# Mutating a minibinder against the copper chaperone PCu(A)C

The target was the bacterial copper chaperone PCu(A)C.

Target sequence: MKLNDRITVLFAGLYFSFACNAIAAGESAFQIENPWVREAPPMASMLAGYLMIKNTTDSVAMLIGVSSPEFRKVEMHRTELVNGLARMARKESIEVPANGVLEFEPGSYHLMLMMPTTPLSTGDTVSFRFDFEGGRSLDVTAPVKRAESSN

Starting binder sequence: QKLFNSDSDIEAQAFLLKLFAGNADDKADEEEKKRKKKGLPFTDEDFIKIMLETLKKEYPKFEKKIEKYGNKYDFLTKKEKKALKRLLKAVKQ

All structures and binding outcomes here are computed predictions, and none has been measured.

## L19M

Binder L19, in helix 1, only grazed target A44. The L19M mutant's predicted affinity was about that of the starting design, which remained the template for further mutation. M19 lay against target H110, but the binder docked differently, so the new contact could not be read as a simple addition to the old interface.

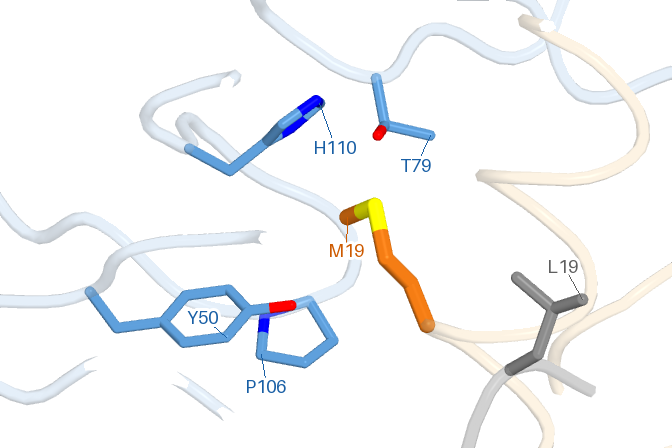
L19M near target Y50, T79, P106 and H110, with the old binder overlaid on the new pose (old side chain gray, new one orange, target residues blue). Throughout, dashed lines are the polar contacts of just the one model drawn; the text goes by what most predictions agree on, which may be fewer bonds.

## D25I

Binder D25, in helix 2, rested on target M88 and hydrogen-bonded to its backbone. The D25I complex was predicted to be less tight than the template's. I25 made no steady contact, probably because a hydrocarbon side chain cannot supply that hydrogen bond. Target R87 also changed salt-bridge partners, from binder D29 to D44, and binder F47 left target V82 and L85.

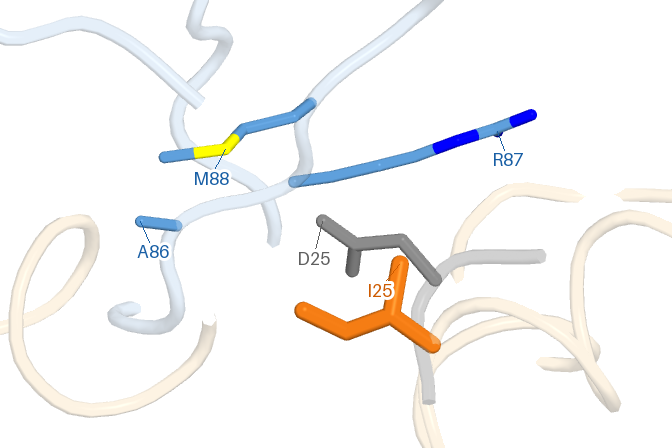
D25I beside target A86, R87 and M88.

## F42W+I48T+T77R+K78R

Binder I48, in helix 3, packed against target N83 and L85. The other three made only glancing contacts with the target: F42 with R87, T77 with R38, A147 and E148, and K78 with N151. This mutant's computed interface was likely worse than the template's, and no reliable pose emerged. A smaller, polar residue at 48 may have cost packing, but no single mutation could be blamed.

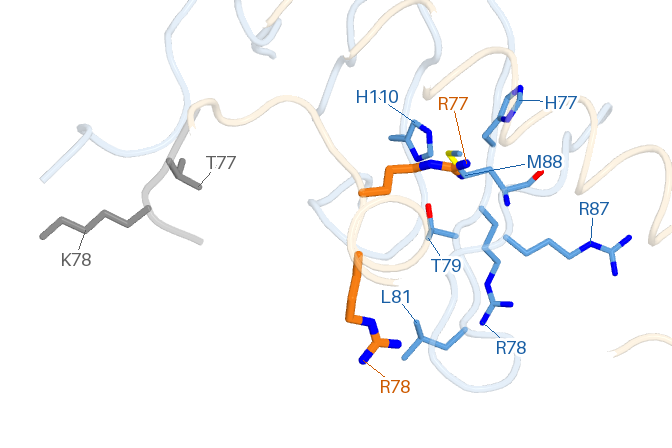
T77R and K78R, with the mutant overlaid on the earlier pose, and target H77, R78, T79, L81, R87, M88 and H110.

## L19S

Serine replaced binder L19, which had brushed target A44. Swapped into the template, L19S impaired predicted binding, and the binder could not be placed with confidence. So faint an original contact did not explain this, though serine may have supported helix 1 less well than leucine or methionine.

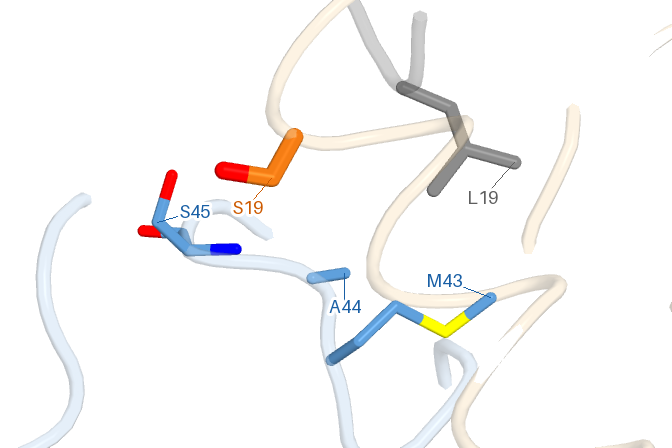
L19S, with the mutant overlaid on the earlier pose, near target M43, A44 and S45.

## G22P

Binder G22, in the loop after helix 1, was just within reach of target M46. According to the prediction, G22P made the binder far better at holding the target, and this mutant became the template. P22 itself only skimmed target S45, but binder I66 gained packing on target M43, and binder Y69 on target P42. Proline restricts the backbone where glycine frees it, so a stiffer loop may have helped seat the rest of the binder.

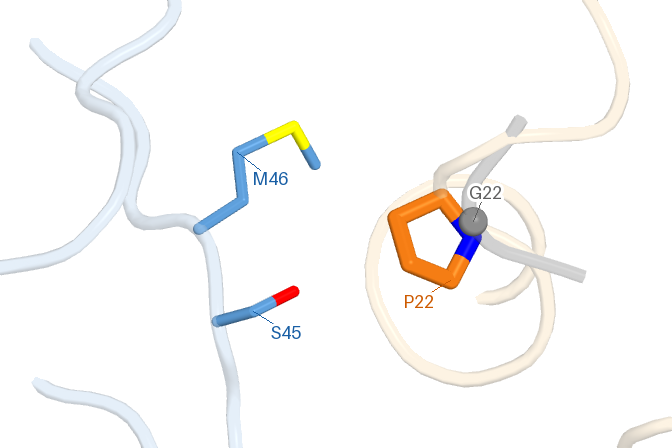
G22P next to target S45 and M46.

## F15Q

Binder F15, in helix 1, lay against target R38. The F15Q mutant's predicted affinity decreased. Q15 still packed on R38, while binder K65 lost target M43 and binder L3 and I10 picked up contacts. An aromatic ring probably suited the arginine better than an amide did, since it offers a broad face to the positive charge.

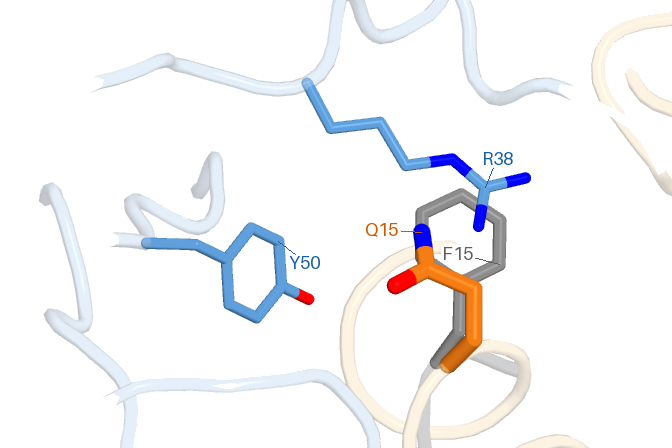
F15Q with target R38 and Y50.

## L19M on the G22P template

In this template, binder L19 lightly touched target P41 and A44. The L19M complex was modelled as far less tight than the template's. M19 packed on both residues and binder Q13 gained packing on target A86, but binder I66 lost target M43. That loss may have contributed, although the contacts did not account for so large a drop from a previously neutral mutation.

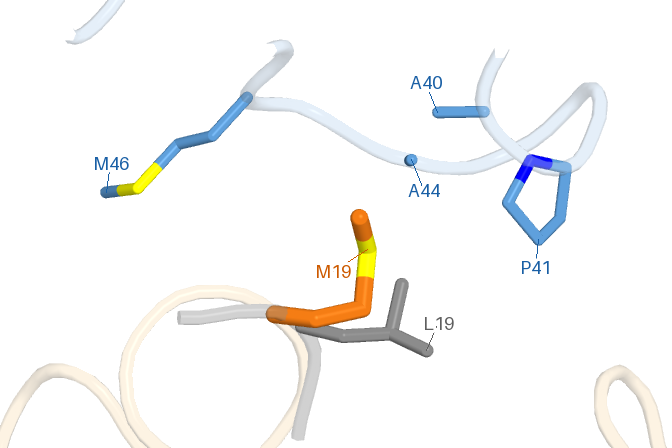
L19M among target A40, P41, A44 and M46.

## E11D

Binder E11, in helix 1, sat against target P106 and G107. The computed interface for E11D was likely equal to the template's, and the template was kept. D11 held both contacts and added a hydrogen bond to the G107 backbone, while binder A14 reached target M88. Either acid seemed to fit, perhaps because an exposed hydrogen bond gains little over one to water.

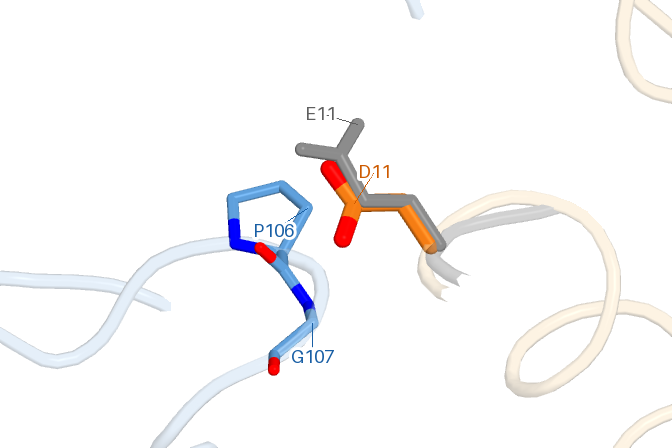
E11D beside target P106 and G107.

## F47Y

Binder F47, in helix 3, packed against target V82, L85 and R87. Adding a hydroxyl through F47Y severely impaired predicted binding. Y47 hydrogen-bonded to the backbone of target A86 and kept L85 and R87, but lost V82. The site apparently favored a fully nonpolar ring, and the new bond may not have repaid the lost packing and the burial of a polar group.

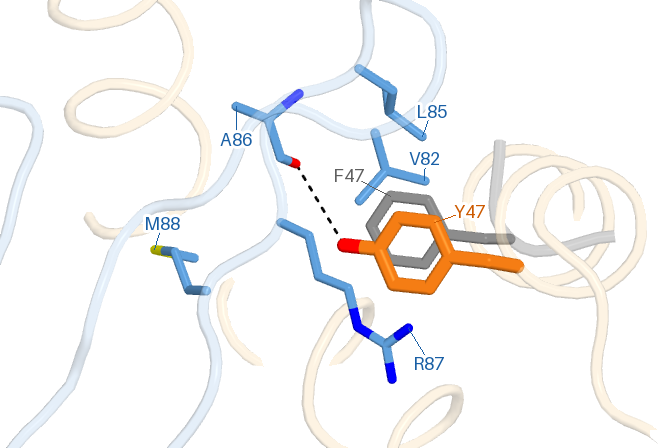
F47Y with target V82, L85, A86, R87 and M88.

## K18M

Binder K18, in helix 1, lay among target M46, M88, H110 and M112 and hydrogen-bonded to H110. By the prediction, K18M left the binder better at holding the target, and it joined G22P in the template. M18 gave up the hydrogen bond and packed on target M46, L47, A48 and M88. Methionine probably suited this largely hydrophobic patch because it offered much of lysine's reach without a charge to bury.

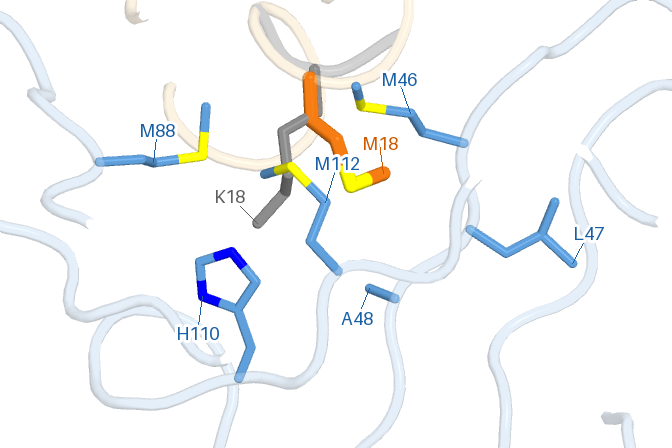
K18M among target M46, L47, A48, M88, H110 and M112.

## E32F

Binder E32, in helix 2, formed a salt bridge with target R87. The E32F mutant's predicted affinity fell. F32 found no lasting contact, binder D29 also lost its bridge to R87, and binder F47 slipped off target L85. The two acids may have worked together to position the arginine, a role the ring did not take over.

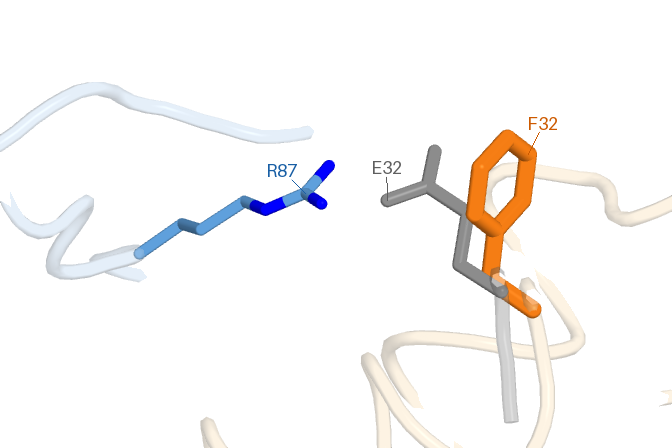
E32F near target R87.

## E45D

Binder E45, in helix 3, had no steady contact with the target. The E45D complex was predicted to be about as tight as the template's, and the mutation was not kept. D45 also stayed clear of the target, so shortening the side chain while preserving its charge presumably left the interface undisturbed.

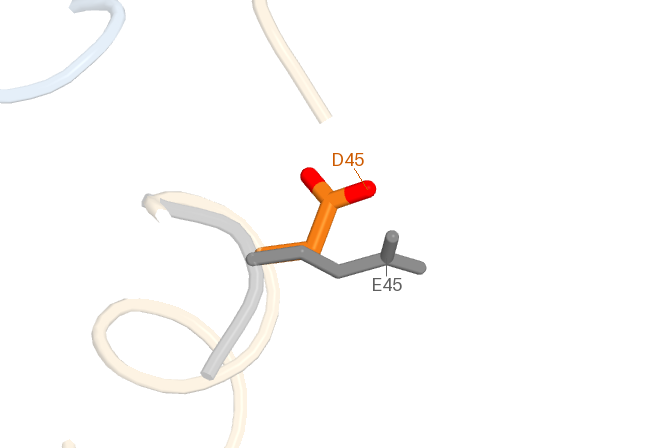
E45D, with no target residue close enough to draw.

## E80Y

Binder E80, in helix 4, made a salt bridge with target R38. The computed interface for E80Y was likely far worse than the template's. Y80 still hydrogen-bonded to R38, but a neutral hydroxyl was probably a poor substitute for an opposite charge. The losses spread, as binder F62 and I66 left target M43 and binder M18 left target L47.

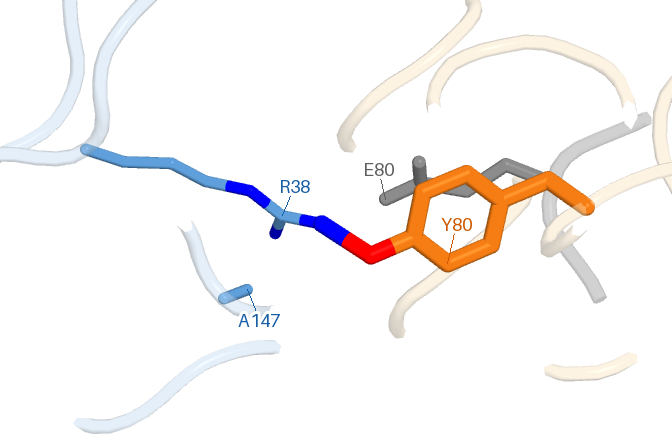
E80Y with target R38 and A147.

## N5F+I10K+E11D+I66M

Binder N5, in the N-terminal loop, had no steady partner. I10 in helix 1 packed on target T79 and L81, E11 on target P106, and I66 in helix 3 on target M43. Swapped in together, these mutations boosted predicted binding, and all four entered the template.

F5 covered target G84 and L85, while binder F4 lost G84. K10 lay along target T79, E80, L81 and G107 and hydrogen-bonded to the backbones of T79 and G107. D11 stayed on P106, M66 spanned target P41 and M43, and binder D74 gained a salt bridge with target R146. Broader nonpolar packing and lysine's reach to backbone carbonyls were both plausible causes. E11D had been neutral alone on an earlier template, and the other three were not separated.

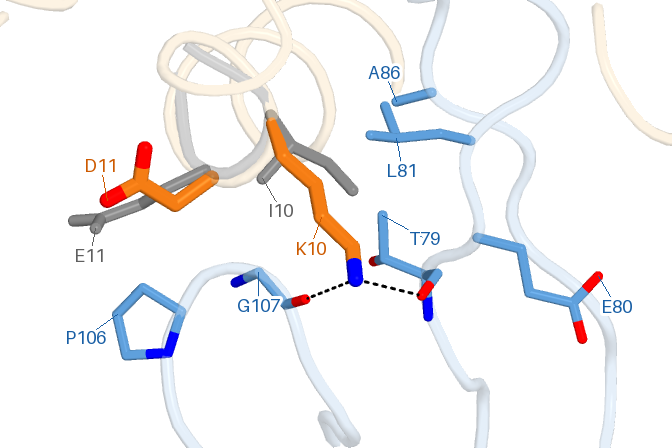
I10K and E11D with target T79, E80, L81, A86, P106 and G107.

## F5M+M18I+F47G+E80R

Binder F5 packed on target G84 and L85, M18 on target M46, L47, A48, M88 and M112, and F47 on target V82, L85 and R87. Binder E80 paired with target R38. According to the prediction, the four mutations made the binder far worse at holding the target.

The pose shifted. M5 had no steady contact, I18 no longer reached L47 or A48, and G47 scarcely met R87. R80 put a positive charge near R38, which now formed a salt bridge with binder D11. Lost packing and charge repulsion probably both mattered, though their shares were unknown.

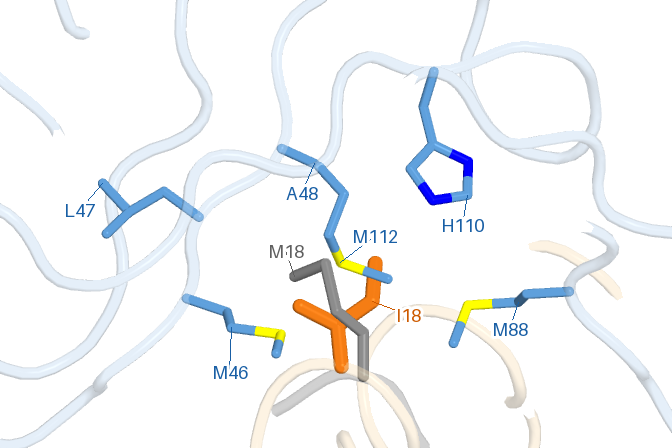
M18I among target M46, L47, A48, M88, H110 and M112.

## L19M on the template carrying M18 and M66

Binder L19 now packed against target A44. The L19M mutant's predicted affinity was maintained, and the template stayed unchanged. M19 touched target A40 as well as A44, while binder M18 traded target L47 for H110. Methionine at 19 had thus been neutral in two backgrounds and very costly in another, suggesting that its effect depended on the surrounding design.

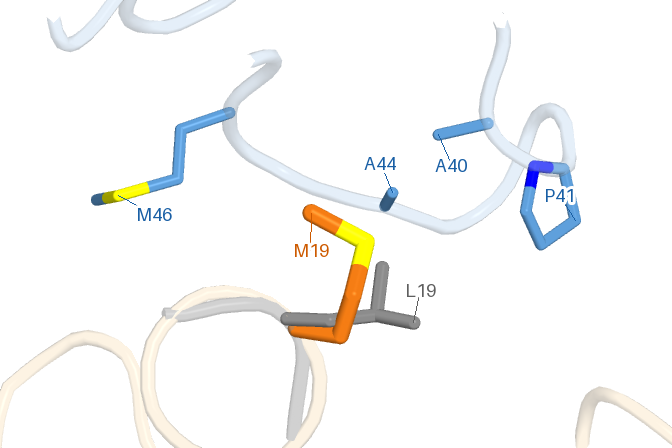
L19M beside target A40, P41, A44 and M46.

## What the predictions favored

The best design carried N5F+I10K+E11D+K18M+G22P+I66M. It had a confidently modelled interface and was predicted to bind far better than the start.

Final binder sequence: QKLFFSDSDKDAQAFLLMLFAPNADDKADEEEKKRKKKGLPFTDEDFIKIMLETLKKEYPKFEKKMEKYGNKYDFLTKKEKKALKRLLKAVKQ

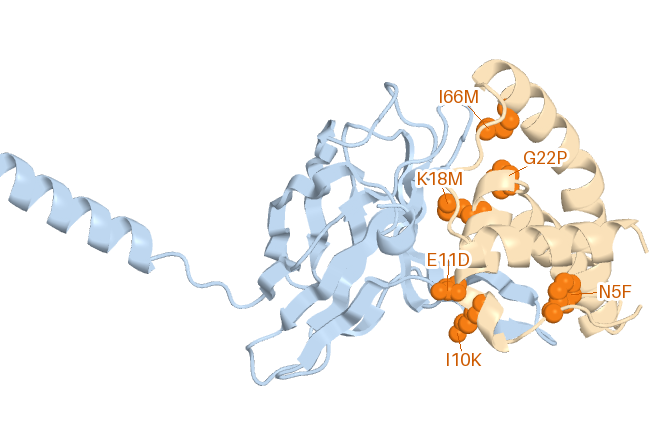
The final complex, with the target pale blue, the binder pale orange and the side chains that differ from the start as orange spheres.

The predictions favored nonpolar side chains on three target patches. The V82 to L85 hairpin took phenylalanine at binder 47, supported by F5, I48 and M51. The patch around target M46 and M88 preferred methionine to lysine at binder 18. Target P41 to M43 was covered by binder F62, M66, Y69 and F75. Proline at binder 22 gave the largest predicted gain from a single mutation, probably through backbone shape.

Two target arginines favored acidic partners: binder E80 for R38, with the ring of F15 alongside, and binder D29 and E32 for R87. Binder D25, Q13 and K10 hydrogen-bonded to the target's backbone, although K10, like F5 and M66, was tested only in combination. Either acid served at binder 11 and 45.

The predictions argued against removing the acids at binder 25, 32 or 80, adding a hydroxyl at 47, or placing glutamine at 15, and nothing tried at 19 improved on leucine. A new contact or hydrogen bond was a poor guide when it came at the expense of existing packing or a salt bridge.